Nanobody variants against a KaiB domain-containing protein

The target is a KaiB domain-containing protein: MSKYLLKLYVTGQSPRSHRAIANLKRICESTALPDYTIEIIDVLERPQVAELERILATPTLIKELPQPIRRIIGDLSDVEQVLLGLDLKPLDDSQSPSG

The starting nanobody, numbered sequentially along its chain: EVQLVESGGGLVQAGGSLRLSCAASGFTVSDYDMGWYRQAPGKQRVVVASIFRRGFLIYSNSVKGRFTISRDNAKNTVYLQMNSLKPEDTAVYYCAKEVPAPDYPSPDDLNYWGQGTQVTVSS

Folding the sequences together gives this model.
């Protein structure tokens, strides 16, 4: 059993922020791993946290646990690219196109 | 008709606790993502916590470890347990029925909102 810690940095309640949050929901639903801790950090509310993590653009998704730490910048619209970038495995019925 | 009625707010000293309730009617809370948002004076309404239909939980970093969202499906009610309250938690707290539409620009356009309940934390 593994525990995953995901942090999503956004700027305010913009359409890009909402798109990133919606896409993060899709990503979490598309993995086999059930134990997620998800934190949303609005850099307007918590600028000190964003500065300590050197967040230069939003949205930014960070997987802090398990090691190693991984970062994805953008609105997370390409689920496969995000899963690969975070070293996560998708939920898969495994044999859909077995060729 | 969708209705969300928040209750449980009030004045509390720093370090105290409050439990907010959101009684829902017109839909079943377990069929939807539900959330608590808050709005401080002069600021935008921001997410505090969400409970997904599938049961995943999201928390704002500022409340993680202090606040707990939950639901009671028999009472069709969503709760926010707020512990270790700080003056910066002072805001109007809103319950929301969330509509997942990544193509839309704002949850204010799509979410169904309650009337809000005031939480004031004195130092």
């Amino acid at each position: 059993m593994s525990k995953y810690l995901l942090k999503l940095y956004v700027t305010g309640q913009s359409p890009r922020s909402h798109r990133a949050i919606a896409n993060l929901k899709r990503i979490c639903e598309s993995t086999a791993l059930p134990d997620y801790t998800i934190e949303i950090i609005d850099v307007l509310e918590r600028p000190q946290v964003a500065e300590l993590e050197r967040i230069l653009a939003t949205p930014t998704l960070i997987k802090e646990l398990p090691q190693p730490i991984r970062r994805i910048i953008g609105d997370l619209s390409d689920v496969e690219q995000v899963l690969l970038g975070l070293d996560l495995k998708p939920l898969d019925d495994s044999q859909s196109p077995s060729g | 008709e969708v209705q969300l009625v928040e209750s449980g707010g009030g004045l509390v000293q720093a370090g105290g606790s409050l439990r907010l309730s959101c009684a829902a009617s017109g839909f079943t809370v377990s069929d939807y993502d539900m959330g608590w948002y808050r709005q401080a004076p002069g600021k935008q309404r921001v997410v505090v916590a969400s409970i997904f239909r599938r049961g995943f939980l999201i928390y704002s970093n500022s409340v993680k470890g202090r606040f707990t969202i939950s639901r009671d499906n028999a009472k069709n009610t969503v709760y926010l347990q707020m512990n270790s309250l700080k003056p910066e938690d002072t805001a109007v707290y809103y319950c929301a029925k969330e509509v997942p539409a990544p193509d839309y620009p704002s949850p204010d356009d799509l979410n169904y909102w309650g009337q809000g309940t005031q939480v004031t934390v004195s130092s």

All structures and binding effects here are computed predictions, and none comes from an experiment.

What does F56→T do in the binder's CDR2? It is predicted to be harmful. The phenylalanine rests against target C28, E29 and Y36, whereas with threonine the model cannot place the binder reliably. Lost ring contacts may contribute, though this does not show that a ring is required.

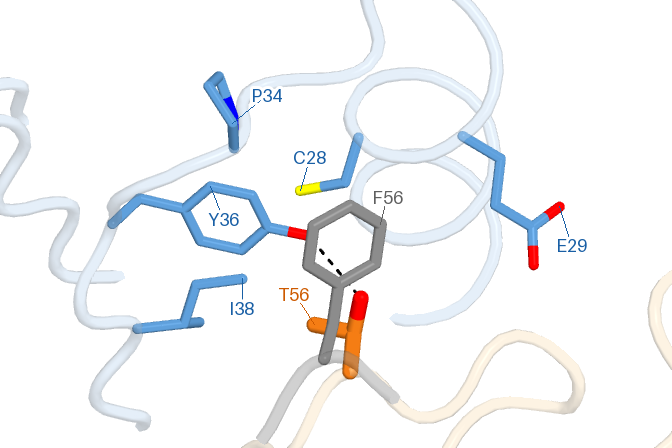
F56→T near target C28, E29 and Y36, with the old side chain gray, the new one orange and target residues blue. Dashes in these pictures mark polar contacts in a single prediction; the text follows the consensus of the predictions, so the two can differ.

How does I58→N, also in CDR2, compare with the starting design? This variant is predicted to bind worse. Isoleucine lies against I38 and I40 on a target strand, and the asparagine variant has no dependable binding geometry. A polar amide is probably a poor partner for those two hydrophobic residues.

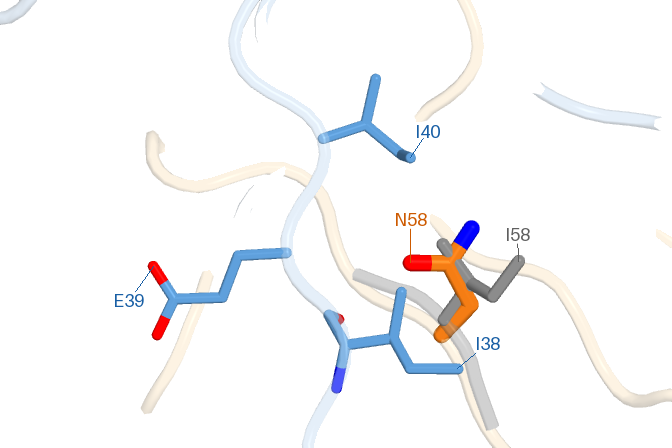
I58→N, overlaid on the earlier pose beside target I38, E39 and I40.

What about L57→F + I58→V? The pair is expected to give a weaker binder. Originally, binder L57 grazes target I38 while I58 meets both I38 and I40; afterward, the binder's placement is uncertain. Valine may cover the strand less well, but its effect cannot be separated from that of the added ring.

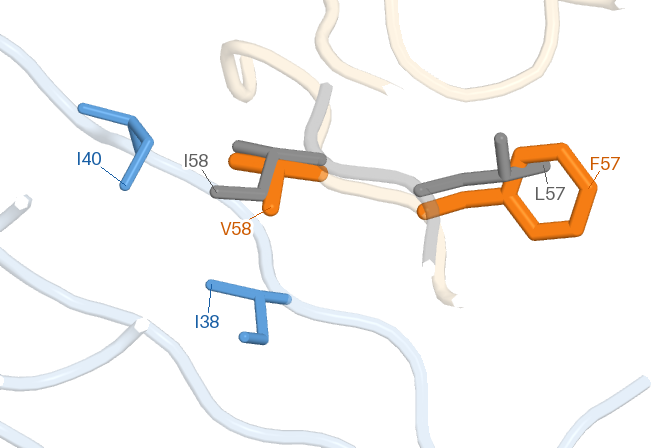
L57→F + I58→V beside target I38 and I40.

How does the CDR2 pair R54→N + L57→K fare? By the model, it is less likely to bind. Binder R54 hydrogen-bonds to the backbone of target E29 in the starting design, and the variant yields no trustworthy complex. Asparagine may lack arginine's reach, although the new lysine could also be responsible.

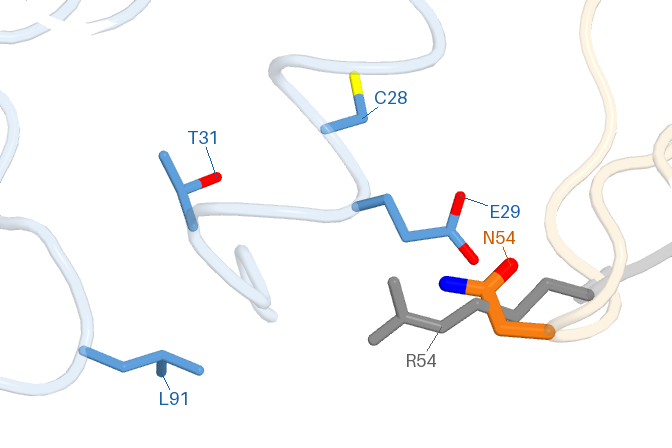
R54→N near target C28, E29 and T31.

What follows from F52→D in CDR2? It is predicted to destabilize the complex, so the starting design remains the current lead. The ring lies against K25 on a target helix, and with aspartate no clear docking emerges. Although an acid could pair with lysine, this spot seems to prefer nonpolar contact with the lysine's carbon chain.

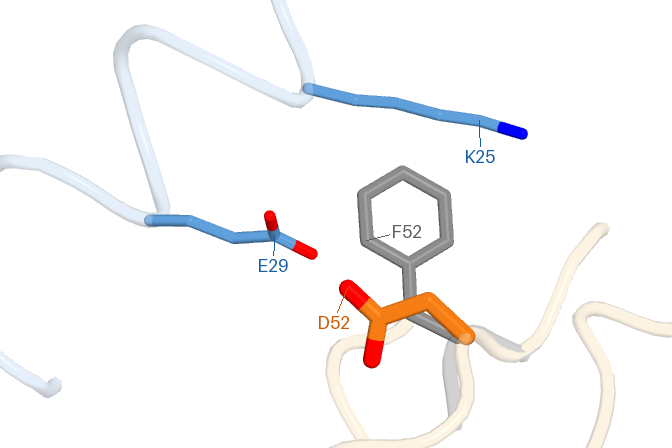
F52→D, superimposed on the earlier pose near target K25 and E29.

What happens with Y59→R + A101→D, in CDR2 and CDR3? The variant is predicted to bind better and becomes the current lead. Arginine keeps tyrosine's backbone hydrogen bonds to target I38 and I40 and adds a salt bridge to E39. Binder D101 brushes target A22 and R26, where alanine has no lasting contact. Elsewhere, binder R53 gains a salt bridge to target E29, while binder P100 and P105 pick up target K25 and H18, respectively. This comparison alone cannot credit either change.

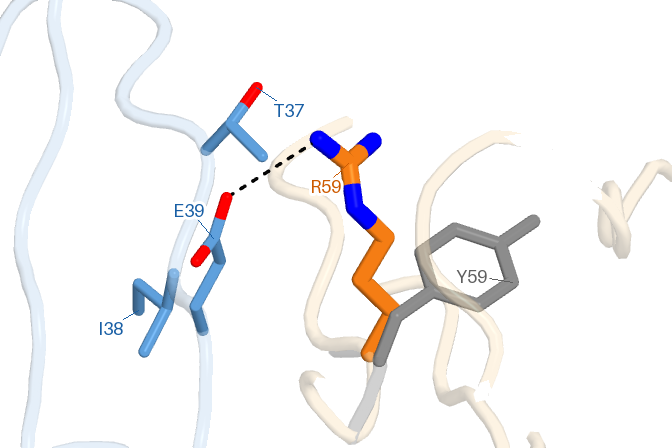
Y59→R alongside target T37, I38 and E39.

How does the complex respond to P102→E in CDR3? The change is predicted to be very harmful. Proline sits against A22, N23 and R26 on the target helix, and glutamate leaves the binder without a reliable position. The compact ring probably both fits this surface and holds the loop in shape.

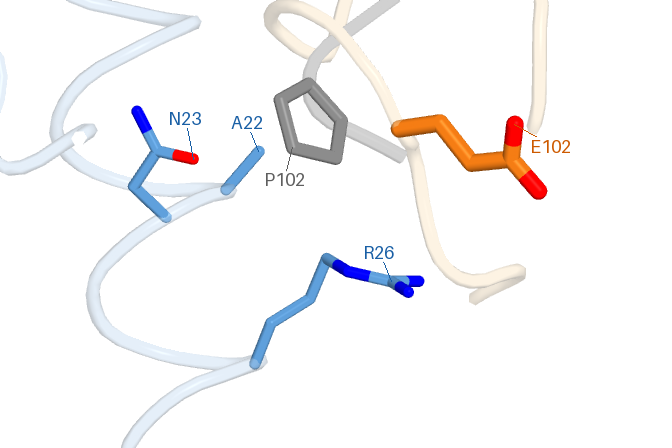
P102→E, overlaid on the earlier pose by target A22, N23 and R26.

What comes of R54→S + L57→K? This is expected to be a much weaker binder. In the current lead, R54 touches target E29 and L57 shares a backbone hydrogen bond with target I38; the variant's contacts cannot be established. Serine may be too short to reach E29, but again the lysine shares the suspicion.

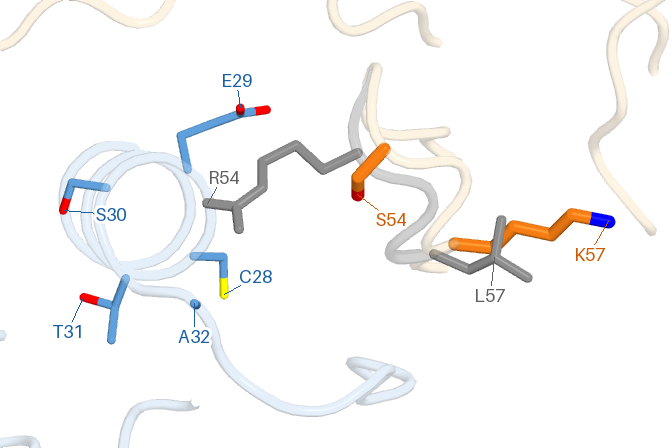
R54→S + L57→K, placed on the earlier pose near target C28, E29 and T31.

And R54→K + F56→W? It is predicted to bind worse. Lysine trades arginine's packing against target E29 for hydrogen bonds to the backbone of E29 and T31. Tryptophan retains contact with target C28, P34 and D35, reaches E29 and Y36, and bonds to the backbone of L33 and P34. These richer contacts do not explain the result.

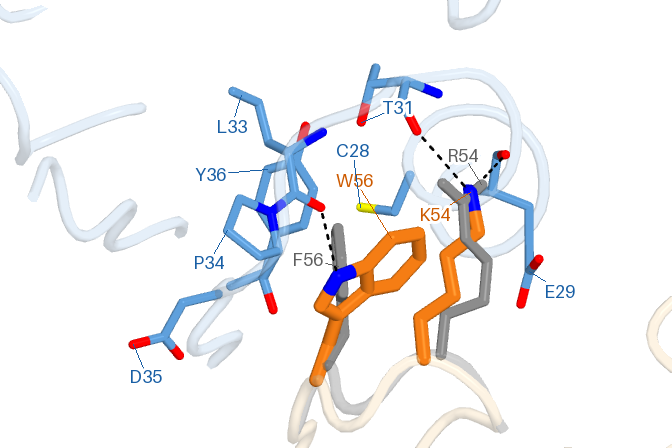
R54→K + F56→W among target C28, E29, T31, P34 and Y36.

What if R59→Y puts the tyrosine back? The change is predicted to be helpful and is carried forward. The salt bridge to target E39 goes, while the backbone bonds to I38 and I40 stay. Tyrosine's preference for strand geometry may suit this pairing. The current lead now differs from the start only by A101→D, which isolates that change as favorable.

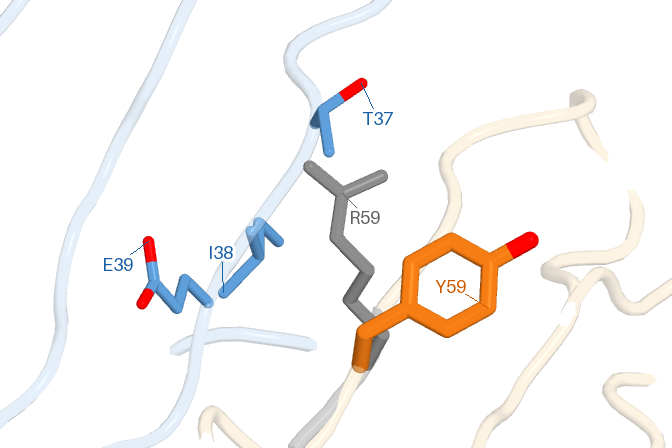
R59→Y alongside target T37, I38 and E39.

What is the effect of F56→S + P100→V? Together they are predicted to stabilize the complex, and both are kept. Serine gives up the ring's broad packing but touches target Y36 and hydrogen-bonds to the backbone of P34 and Y36. In CDR3, valine meets target A22 and K25 just as proline does. Binder L57 gains a backbone bond to target Y36, binder F52 reaches target I38, and binder P105 bonds through its backbone to target H18.

Serine may let the two backbones pair more closely. Since the similar threonine fares poorly in the starting design, either its extra methyl matters or the CDR3 changes make the difference.

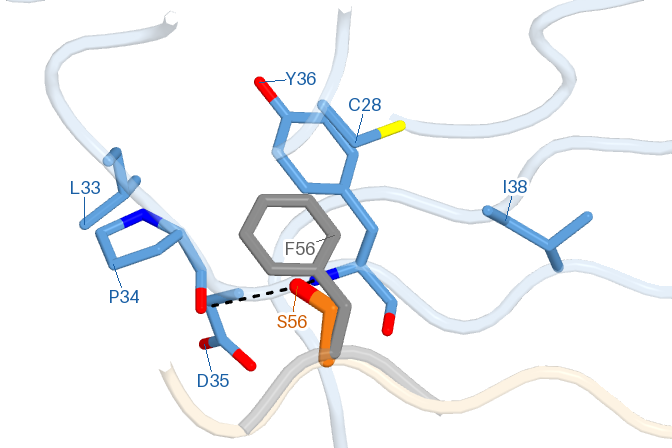
F56→S near target C28, P34 and Y36.

How does S50→T in CDR2 turn out? The model makes it far less likely to bind. Both residues only skim target K25, yet binder F52, N61 and P102 lose their packing against target I38, E39 and A22, respectively. The added methyl may nudge neighboring residues out of position.

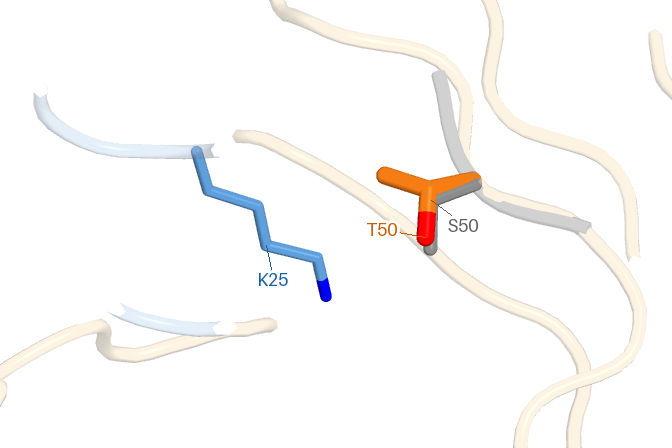
S50→T beside target K25.

What does S56→W + L57→K bring? It is predicted to bind much worse. Tryptophan lies against target C28, T31 and Y36 but lacks serine's hydrogen bonds, and binder N61 stops packing against target E39. Lysine preserves the backbone bonds to target Y36 and I38. Every variant with L57→K so far falls behind, though none tests it alone.

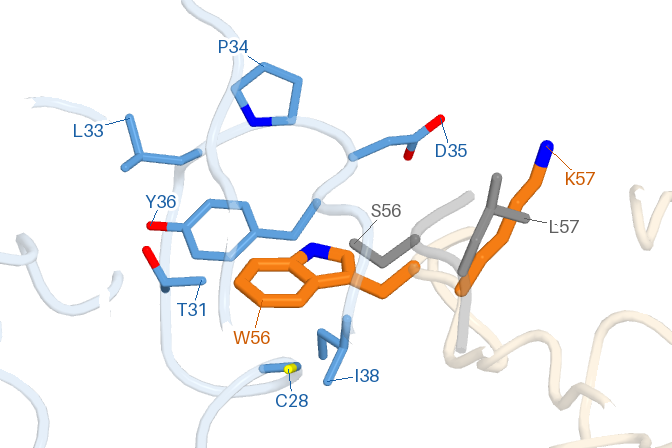
S56→W + L57→K near target C28, T31, Y36 and I38.

Does E98→D in CDR3 make a difference? It is predicted to be strongly destabilizing. Glutamate forms a salt bridge with target K25, while the aspartate variant settles into no convincing arrangement. The charge is unchanged, so the likely problem is a side chain one carbon too short.

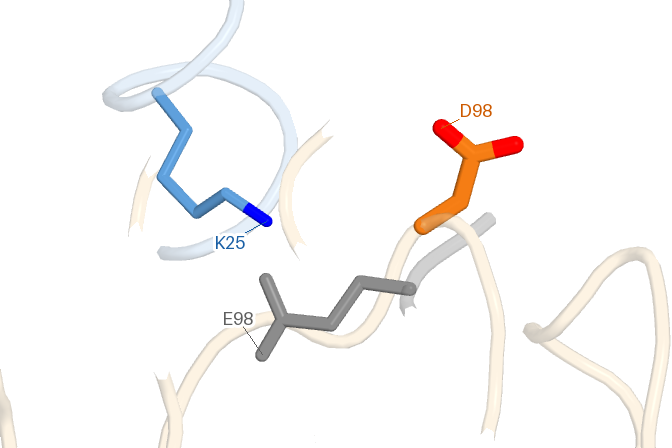
E98→D beside target K25.

What about R53→E in CDR2? A far weaker binder is expected. Arginine makes light contact with target E29, whereas glutamate has no consistent partner. Binder F52 and R54 also lose packing against target I38 and E29, and binder S56 loses its bond to target Y36. Repulsion from target E29 plausibly displaces the loop.

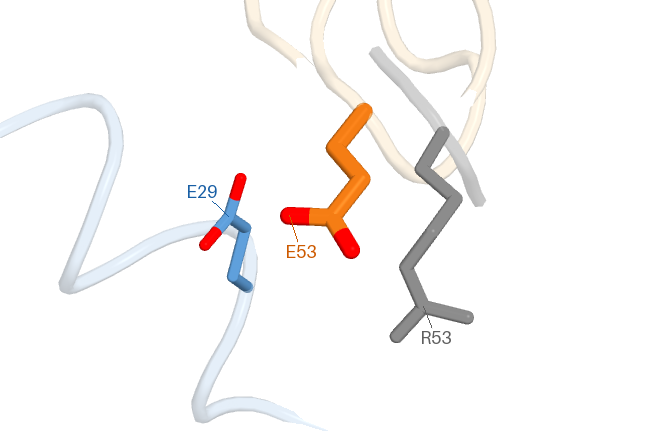
R53→E beside target E29.

How does F52→L compare? It is predicted to bind better and becomes the current lead. Leucine keeps the contacts with target K25 and E29 and gives up C28 and I38, while binder R53 now settles against target E29. Given the aspartate result, this position appears to want a hydrophobic side chain, with a smaller one perhaps leaving room for its neighbor.

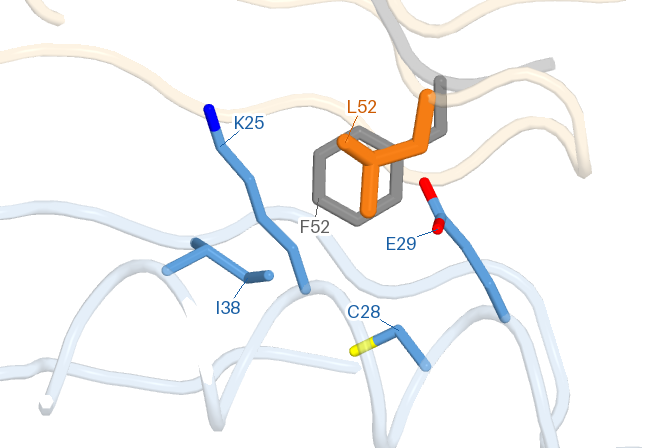
F52→L among target K25, C28, E29 and I38.

What does D101→M do in CDR3? It is predicted to be harmless but no improvement, so aspartate stays. Either residue merely brushes target A22. This suggests that the benefit of A101→D does not depend on negative charge, and the contacts leave its cause unclear.

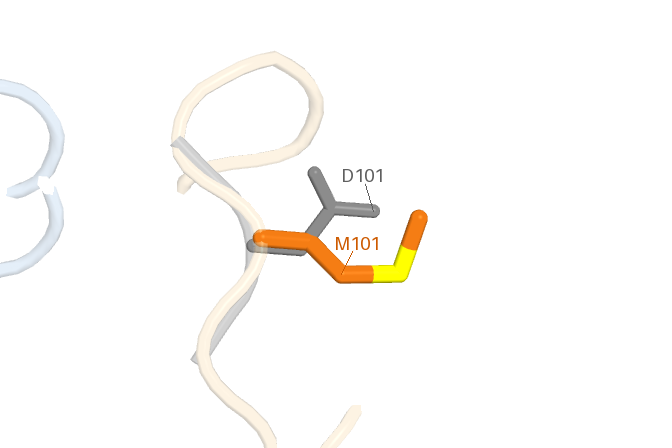
D101→M, with no target residue close enough to be drawn.

The best design overall carries F52→L + F56→S + P100→V + A101→D and is predicted to bind far better than the start, with a confidently modelled interface.

Its sequence: EVQLVESGGGLVQAGGSLRLSCAASGFTVSDYDMGWYRQAPGKQRVVVASILRRGSLIYSNSVKGRFTISRDNAKNTVYLQMNSLKPEDTAVYYCAKEVVDPDYPSPDDLNYWGQGTQVTVSS

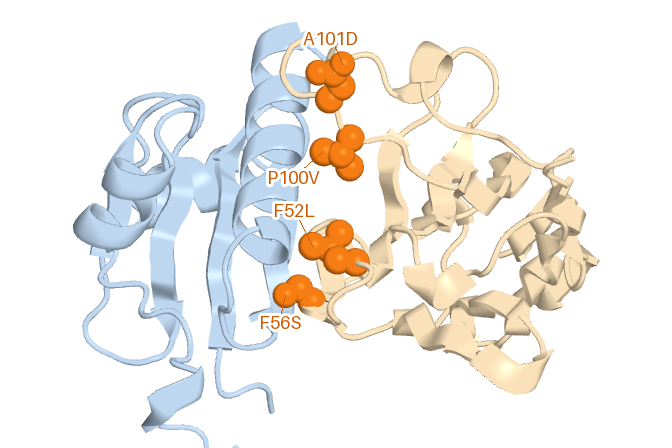
The final complex, with the target pale blue, the binder pale orange and side chains that differ from the start as orange spheres.

What does this target want from a binder? The predictions favor a CDR2 whose backbone, at L57 and Y59, pairs with target Y36, I38 and I40. Along that stretch they prefer hydrophobic I58 and tyrosine over arginine at 59, with small, hydrogen-bonding S56 favored in combination with V100. Framework N61 extends the pairing, though no variant tests it.

Against the target helix, they favor leucine at binder position 52, positive R53 beside target E29, the full reach of E98 toward target K25, and proline at 102. Position 101 accepts aspartate or methionine. They argue against acids at 52, 53 and 102, threonine at 50 or 56, asparagine at 58 and a shorter acid at 98. Replacing R54 or L57, or putting tryptophan at 56, also looks unfavorable, but that evidence comes only from paired changes.